# Fitting a nanobody to ribosomal protein uL10

How can a binder cover greasy side chains while satisfying the charged groups and exposed backbone beside them? This site on large ribosomal subunit protein uL10, from Mycoplasma capricolum subsp. capricolum, poses that problem. All structures here are modelled, and their effects on binding are computed, not measured.

Target: MSNSRPAHARKAEIVAEIVSKIKSAQGVAIAEYKHLTVAKMTELRVQALKQNIDIKVYKDSLVRRAVEELGLVDLIPFLTQQNVFIFSNEDSISAAKLVANFAKKNEALKLKAGIYEGKVVDTAGINEVASLPSKEELYSMFASSLLYPLRKVMAAINAVAETRN

Starting nanobody: QWQLVESGGGLVQAGGSLRLSCTASGFSISIYVMGWYRQTAGNEREWVALIAPNGFLIYADSVKGRFTISRDNAKNTVYLQMNSLKPEDTAVYYCTAIKVTSSGPILEEYWGQGTPVTVSS

Co-folded model of the target and the binder:
């Protein structure tokens, strides 16, 4: 009697947890971790903690139920194999960047898909999100490069004009 | 195929307000740094405000506190709310979309045709 009820209640609690995490996250990344060692997973969790990023392993079937409830059904084809789910609440890109950067040195971690701007993004899309600059990188670019996209064009035009005589 | 179209410019008295809009077609603004530049006759375009996909905002000192940039990704549109306008704000305002990665090179750079703003004293 009591044993079967805790198992059903536990699964429903996990589904509710997944729904809540997706709703509050500004960005979600999904990665396959099947052959990632325990030591490497621990390293990833430590890096996530340092960046205030939440990282959880969920059964695909429970995530499917959560995304169906949220109307994010385009994510379902990616819910295969063993997946880890990475949630960032403070910005839209850091979950994807963490996973992509870790995957560069750890082939067993494979970035698959995500949720960006409330919409499902496929593998190409989530890798594109991961390539976007952080706030710190944007500050650096503000000091050196983003202020000058027009200046770079105008400087090149002026240089050509000066040399064609 | 892609396009940025500015609107909302016009003639306004000093101290007044205008809201500029820039709507993209042919691409999603969700991964672009969106921004506004302005240009007076005979001068280089100057930076006004930028908004990044991750919510990062920067304003030129001359407009900080008076102008607000925002984006509505569902409408594929970026806005510039301009308050407390001064005659010095008179310019053609250009919308831009910049695709840039962590490594720093600009991969794509798009410009609208501009919307003129005149602030009379």
């Amino acid at each position: 009697m009591s044993n079967s009820r805790p198992a059903h209640a536990r699964k429903a609690e996990i589904v509710a947890e997944i729904v809540s995490k997706i709703k509050s996250a500004q960005g979600v990344a999904i990665a396959e971790y099947k052959h990632l060692t325990v030591a490497k997973m621990t390293e990833l969790r430590v890096q996530a903690l340092k960046q205030n990023i939440d990282i959880k392993v969920y059964k695909d079937s429970l995530v499917r139920r959560a995304v169906e409830e949220l109307g994010l059904v385009d994510l379902i084809p990616f819910l295969t194999q063993q997946n880890v789910f990475i949630f960032s609440n403070e910005d839209s890109i850091s979950a994807a960047k963490l996973v992509a950067n870790f995957a560069k040195k750890n082939e067993a971690l494979k970035l698959k898909a995500g949720i960006y701007e409330g919409k499902v993004v496929d593998t190409a899309g989530i890798n594109e999100v991961a390539s976007l600059p952080s706030k710190e990188e944007l500050y650096s670019m503000f000091a050196s490069s983003l202020l000058y996209p027009l200046r770079k064009v105008m400087a090149a035009i002026n240089a050509v004009a000066e040399t064609r005589n | 195929q892609w396009q940025l179209v500015e609107s909302g410019g016009g003639l306004v008295q000093a101290g007044g307000s205008l809201r500029l809009s820039c709507t993209a077609s042919g691409f999603s603004i969700s991964i672009y740094v969106m921004g506004w530049y302005r240009q007076t006759a005979g001068n280089e375009r100057e930076w006004v405000a930028l908004i990044a996909p991750n919510g990062f905002l920067i304003y030129a000192d001359s407009v900080k506190g008076r102008f607000t940039i925002s984006r509505d990704n569902a409408k594929n549109t970026v806005y510039l709310q301009m308050n407390s306008l001064k005659p010095e704000d008179t310019a053609v305002y250009y919308c831009t979309a910049i695709k840039v990665t962590s490594s720093g090179p600009i991969l794509e750079e798009y410009w609208g045709q501009g919307t003129p703003v005149t602030v009379s004293s």

Numbering is sequential along each chain, and residues belong to the nanobody unless marked as the target's. Each variant is made from and compared with the parent, the best design so far.

## p.Asn54Asp and p.Ile58Arg

Does CDR2 benefit from an added acid and base? The variant ranks worse, so the starting design stays. Asp54 adds hydrogen bonds to target Ser92 but approaches the like charge of target Asp91, while Arg58 adds contact with target Tyr139. The pose shifts, and neither mutation can be blamed alone.

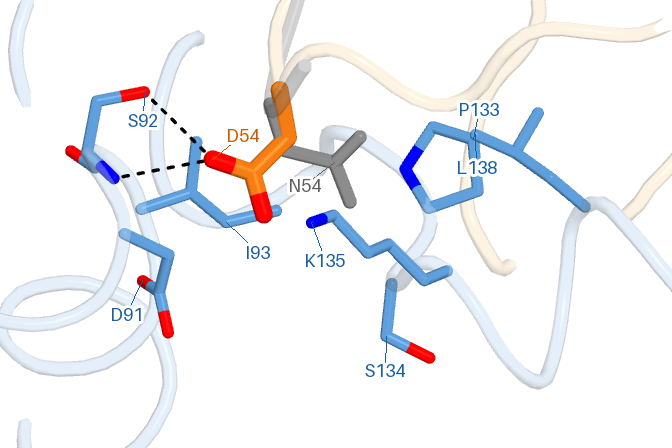
p.Asn54Asp (old side chain gray, new orange) near target Asp91 and Ser92 (blue). Dashes in these pictures mark polar contacts in a single prediction; the discussion ignores those that don't recur across predictions.

## p.Ile31Phe, p.Pro53Trp, p.Ile58Arg and p.Ile98Leu

What if Arg58 comes with aromatic rings and a CDR3 leucine? The variant ranks far better and becomes the parent. Trp53 keeps proline's contact with target Leu132 and extends to target Pro133 and Leu138. Phe31 adds target Tyr116 and Val129, and Leu98 reaches target Leu147. Broader hydrophobic coverage in a shifted pose plausibly explains the joint gain.

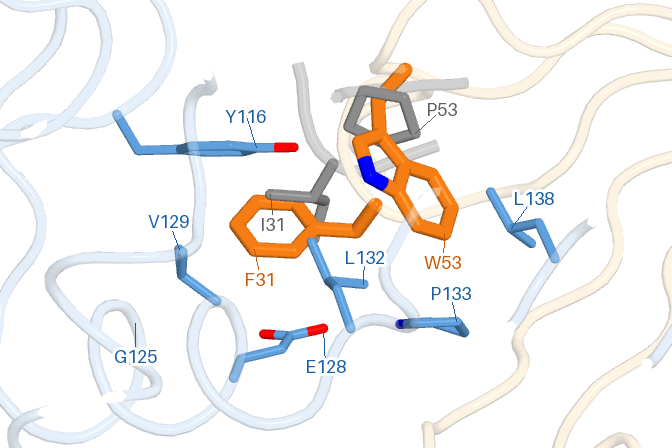
p.Pro53Trp and p.Ile31Phe near target Tyr116, Leu132 and Leu138.

## p.Ser30Ile, p.Asn54Gln and p.Arg58Lys

How do a branched hydrocarbon, a longer amide and a different base fare? The calculation slightly favors them, and they are carried forward. Ile30 reaches target Lys119 and Gln54 hydrogen-bonds to target Asp91, perhaps offsetting Lys58's lost contact with target Tyr139.

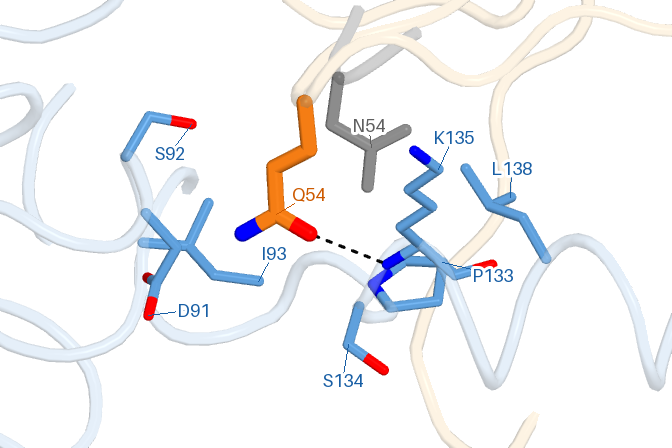
p.Asn54Gln beside target Asp91, Ile93 and Lys135.

## p.Ser28Glu and p.Thr101Phe

Does an acid in CDR1 with a ring in CDR3 help? The ranking is about the same, and the parent stays. Glu28 turns a glancing contact with target Lys119 into a salt bridge, which may gain little over hydration. Phe101 touches target Ser131 just as threonine does.

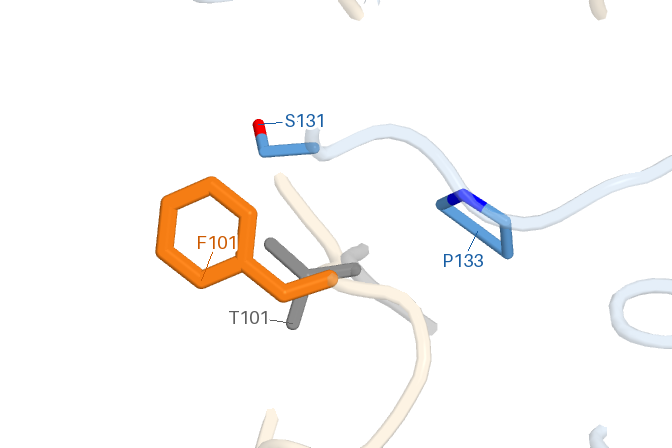
p.Thr101Phe beside target Ser131 and Pro133.

## p.Ile30Trp, p.Ile106Phe and p.Glu109Met

What follows from adding rings and removing a CDR3 charge? This variant is disfavored. Met109 finds hydrophobic partners but forfeits glutamate's hydrogen bonds to the backbone of target Leu150 and Arg151, a possible cost. Phe106 also leaves target Leu147, and Trp30 leaves target Glu117.

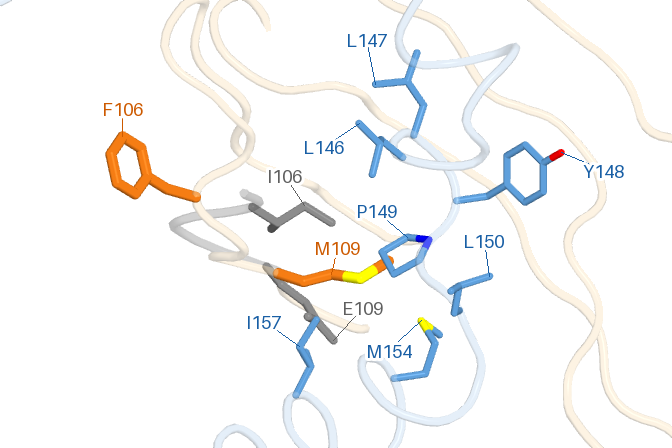
p.Glu109Met and p.Ile106Phe near target Leu147, Pro149 and Met154.

## p.Ile30Val, p.Leu50Val and p.Ile106Tyr

Do shorter aliphatic chains and a tyrosine suit the site? They rank slightly worse. Val30 no longer reaches target Lys119, and Tyr106 loses target Leu147, while Val50 still meets target Phe142. The pose also moves, blurring the cause.

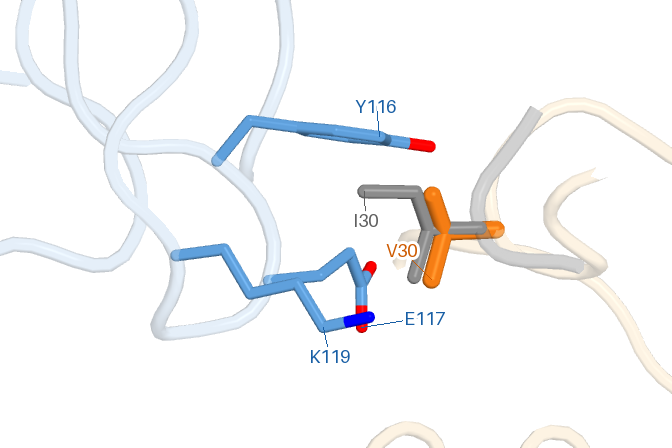
p.Ile30Val beside target Tyr116, Glu117 and Lys119.

## p.Ile30Ser and p.Gln54Asp

What happens when serine returns and aspartate is tried again? The pair ranks slightly better and enters the parent. Ser30 keeps the backbone hydrogen bond to target Tyr116. Asp54 exchanges a hydrogen bond to target Asp91 for bonds to target Ser92, which may compensate for the neighboring acid. Asp54 also appears in the disfavored first variant, so context seems to matter.

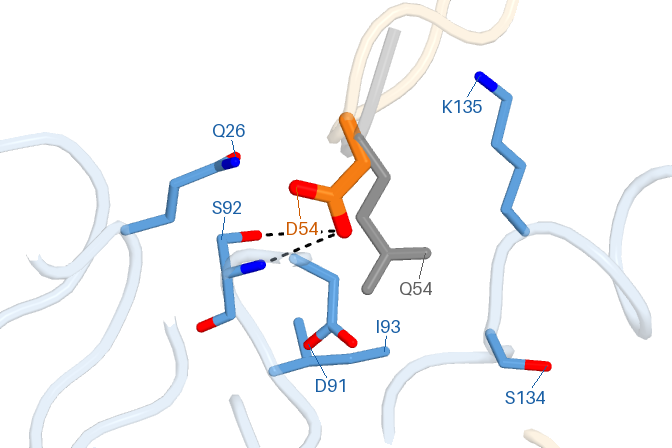
p.Gln54Asp beside target Asp91, Ser92 and Lys135.

## p.Phe31Ile, p.Trp53Pro, p.Asp54Asn and p.Leu57Ile

How does restoring three starting residues, alongside an isomer swap, turn out? It ranks far worse. Pro53 loses tryptophan's contacts with target Ile93, Pro133 and Leu138, and Asn54 drops the bonds to target Ser92. Ile31 trades target Val129 for Leu132, while position 57 has no steady contact either way. The missing indole is a likely contributor.

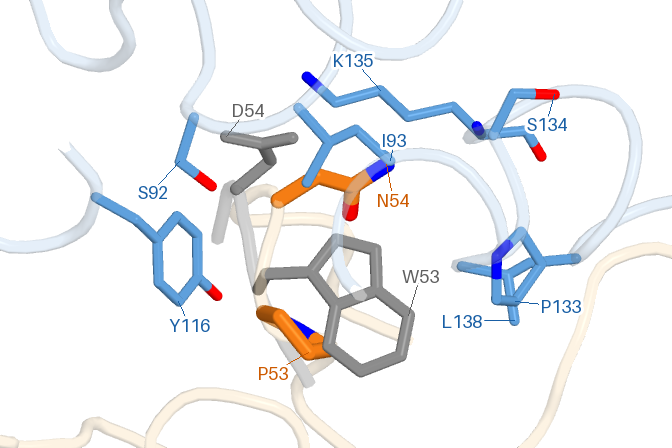
p.Asp54Asn and p.Trp53Pro near target Ser92, Pro133 and Leu138.

## p.Leu50Ile, p.Asp54Thr, p.Lys58Val and p.Leu98Val

Can beta-branched residues serve at these positions? The calculation sees little difference, so the parent is retained. Thr54 gives up both the hydrogen bonds to target Ser92 and the charge conflict with target Asp91, effects that may cancel. Val58 preserves lysine's contacts, while Ile50 and Val98 leave target Leu147.

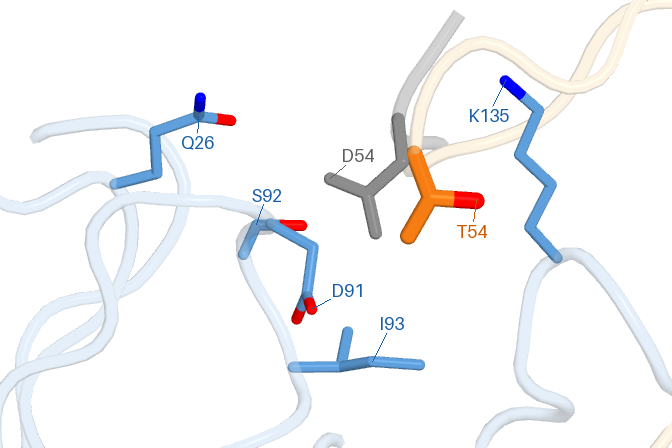
p.Asp54Thr beside target Asp91, Ser92 and Ile93.

## p.Trp53Thr, p.Asp54Gln, p.Phe56Ile and p.Leu98Asp

What if CDR2 sheds its rings and acid while CDR3 gains an acid? The result ranks worse, with a shifted pose. Of tryptophan's partners, Thr53 retains only target Leu132, and Asp98 places a charge against target Leu150. Both look costly, although Ile56 still meets target Leu138 and Tyr139.

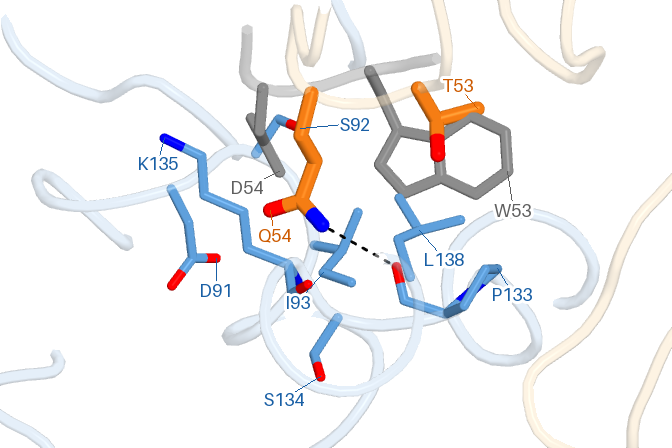
p.Asp54Gln and p.Trp53Thr near target Ile93, Pro133 and Lys135.

## p.Trp53Tyr, p.Asp54Tyr and p.Ser102His

Are polar aromatics a match here? The calculation strongly disfavors them. Tyr53 keeps much of tryptophan's packing but lacks its hydrogen bond to the target Pro133 backbone. His102 loses serine's bonds to target Lys97, Glu137 and Leu132, suggesting that bulk cannot replace well-placed polar groups.

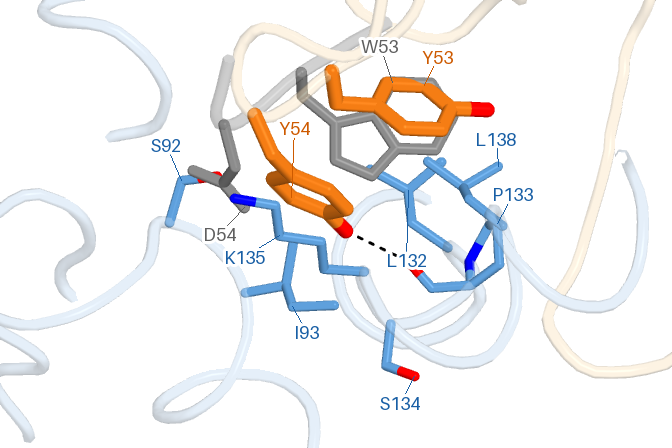
p.Asp54Tyr and p.Trp53Tyr near target Leu132, Pro133 and Leu138.

## p.Trp53Pro, p.Asp54Asn and p.Lys58Glu

With Phe31 kept, how do proline, asparagine and a charge reversal perform? They rank far worse. Pro53 holds only target Leu132, Asn54 merely grazes the surface, and Glu58 loses target Tyr139. Phe31 apparently cannot compensate for these CDR2 losses.

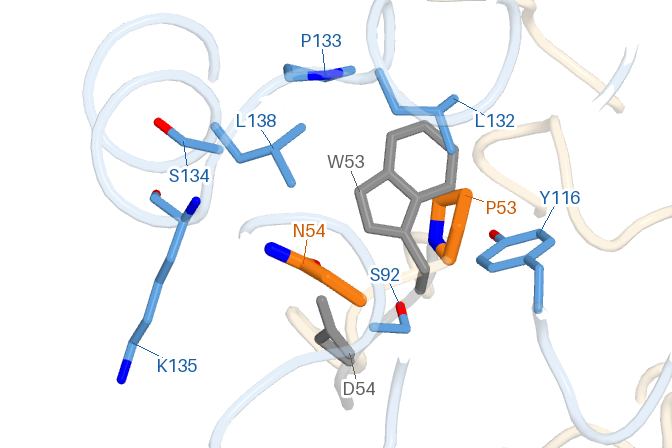
p.Trp53Pro and p.Asp54Asn near target Ser92, Leu132 and Pro133.

## p.Phe31Arg, p.Trp53Thr, p.Phe56Val and p.Lys58Met

What comes of replacing three aromatics and a lysine? The variant is strongly disfavored. Arg31 forms a salt bridge with target Glu128 but leaves target Tyr116 and Val129, and Thr53 makes only faint contact. Val56 and Met58 retain most of their predecessors' partners, pointing toward positions 31 and 53.

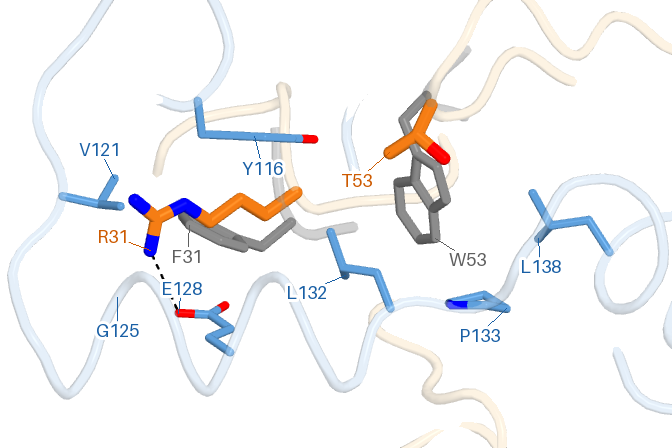
p.Trp53Thr and p.Phe31Arg near target Tyr116, Glu128 and Leu132.

## p.Val33Ile, p.Trp53Pro and p.Asp54Gly

Does more bulk in CDR1 balance less in CDR2? This combination ranks far worse. Ile33 gains target Leu147, but Pro53 and Gly54 surrender most of the parent's packing at those positions, along with its hydrogen bonds. The recurring penalty with Pro53 implicates tryptophan's loss without isolating it.

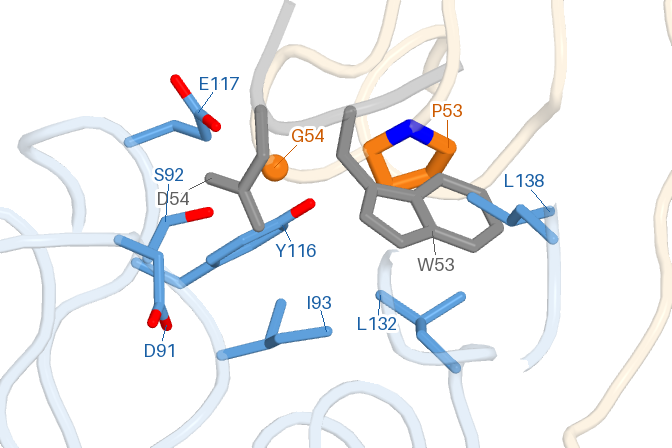
p.Trp53Pro and p.Asp54Gly near target Ser92, Ile93 and Leu132.

## p.Ser30Phe, p.Phe31Asn and p.Val33Leu

Can CDR1's ring move one place while position 33 grows? The calculation disfavors this arrangement. Phe30 adds target Val121 and Leu33 reaches target Leu147. Asn31 hydrogen-bonds to target Glu128 but abandons target Tyr116 and Val129, which may outweigh those additions.

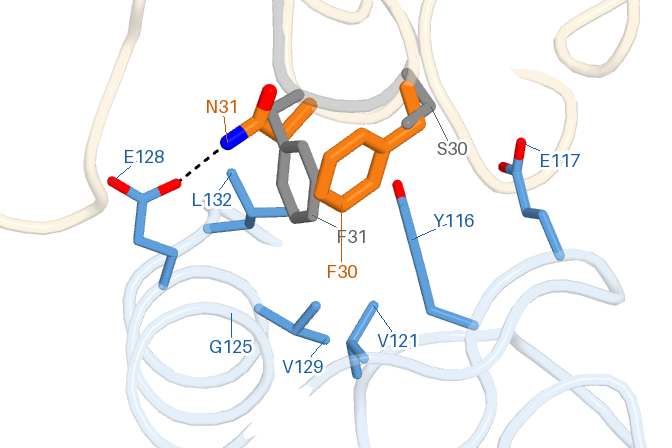
p.Phe31Asn and p.Ser30Phe near target Tyr116, Val121 and Glu128.

## p.Asp54Leu and p.Ile106Phe

How does exchanging an acid for leucine fare alongside a CDR3 ring? The ranking hardly changes, and the parent stands. Leu54 replaces bonds to target Ser92 with contacts including target Ile93 and Lys135, and removes the charge conflict, perhaps an even trade. Position 106 offers little contact before or after.

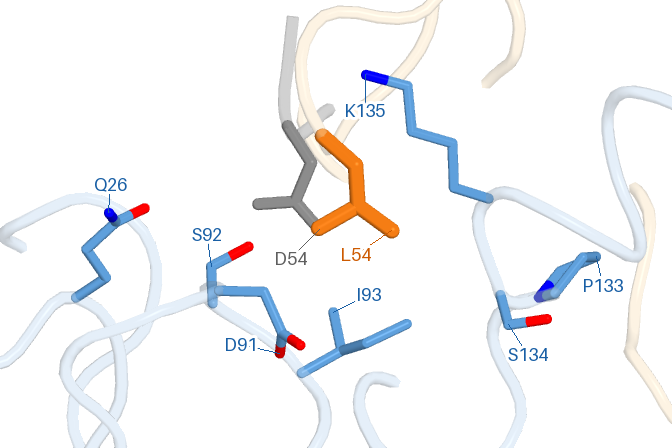
p.Asp54Leu beside target Asp91, Ile93 and Lys135.

## p.Asp54Tyr, p.Thr101Val and p.Ser102Gln

What if Tyr54 accompanies the replacement of neighboring CDR3 hydroxyls? The variant ranks far worse. Gln102 still bonds to target Lys97 and Glu137 but loses the target Leu132 backbone. Val101 only brushes target Ser131, and Tyr54 exchanges hydrogen bonds for packing. A disturbed CDR3 fit is plausible, though Tyr54 could share the blame.

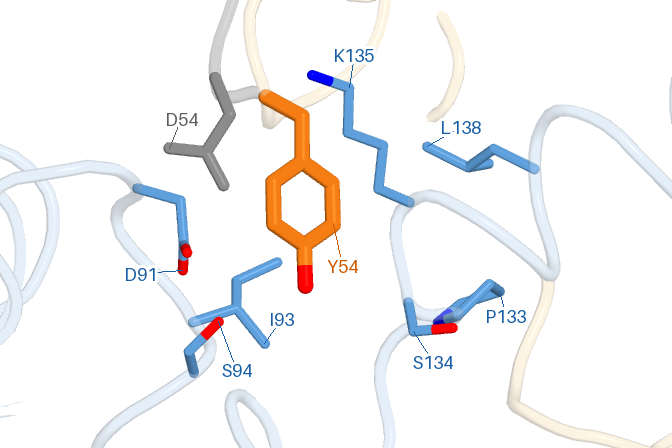
p.Asp54Tyr beside target Asp91, Ile93 and Leu138.

## p.Gly55Tyr, p.Lys58Met and p.Ser102Ile

Do greasier side chains across CDR2 and CDR3 help? They are strongly disfavored, and the pose shifts. Tyr55 gains broad contact where glycine has almost none, but Met58 leaves target Phe142. Ile102 loses all of serine's hydrogen bonds, again suggesting that this polar network matters.

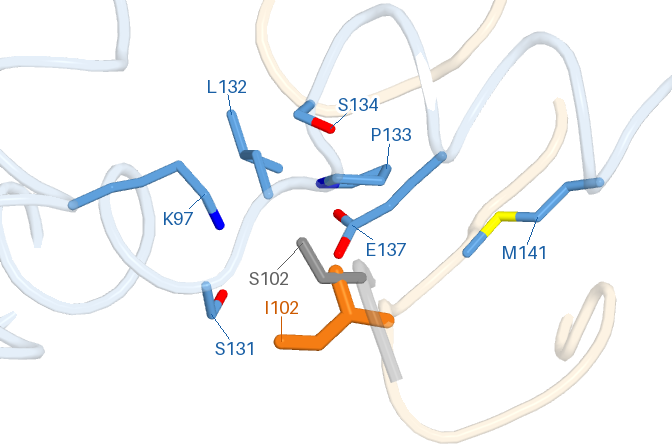
p.Ser102Ile near target Lys97, Ser131 and Glu137.

## What uL10 asks of a binder

The best design is the seventh variant, which ranks far better than the start and has a confidently predicted interface. Its net mutations are p.Ile31Phe, p.Pro53Trp, p.Asn54Asp, p.Ile58Lys and p.Ile98Leu.

Final nanobody: QWQLVESGGGLVQAGGSLRLSCTASGFSISFYVMGWYRQTAGNEREWVALIAWDGFLKYADSVKGRFTISRDNAKNTVYLQMNSLKPEDTAVYYCTALKVTSSGPILEEYWGQGTPVTVSS

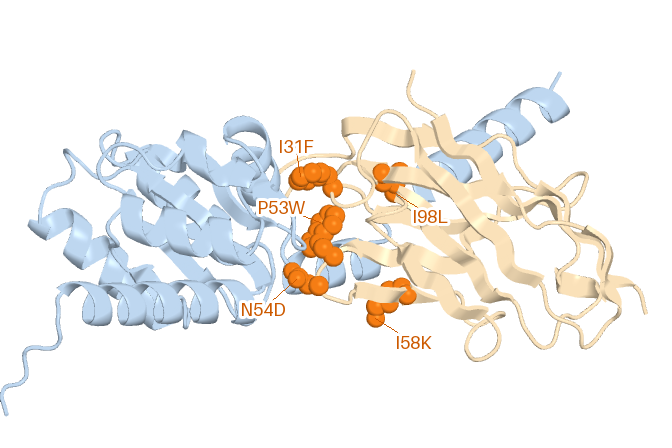
The final complex, with the target pale blue, the nanobody pale orange and side chains differing from the start as orange spheres.

The predictions favor tryptophan at 53, covering target Leu132, Pro133 and Leu138 while hydrogen-bonding to backbone, and phenylalanine at 31 against target Tyr116 and Val129. They also favor small, polar Ser102, which links target Lys97, Glu137 and nearby backbone. Phe56, Leu98 and framework Trp47 and Leu50 extend the hydrophobic coverage across target Tyr139, Phe142 and Leu147.

Positions 54 and 58 appear more permissive: aspartate, threonine or leucine can serve at 54, and lysine or valine at 58. Because mutations always come in groups, these preferences remain inferences. For predicted binding, avoid shrinking 53, enlarging 102 or trading the ring at 31 for a polar contact.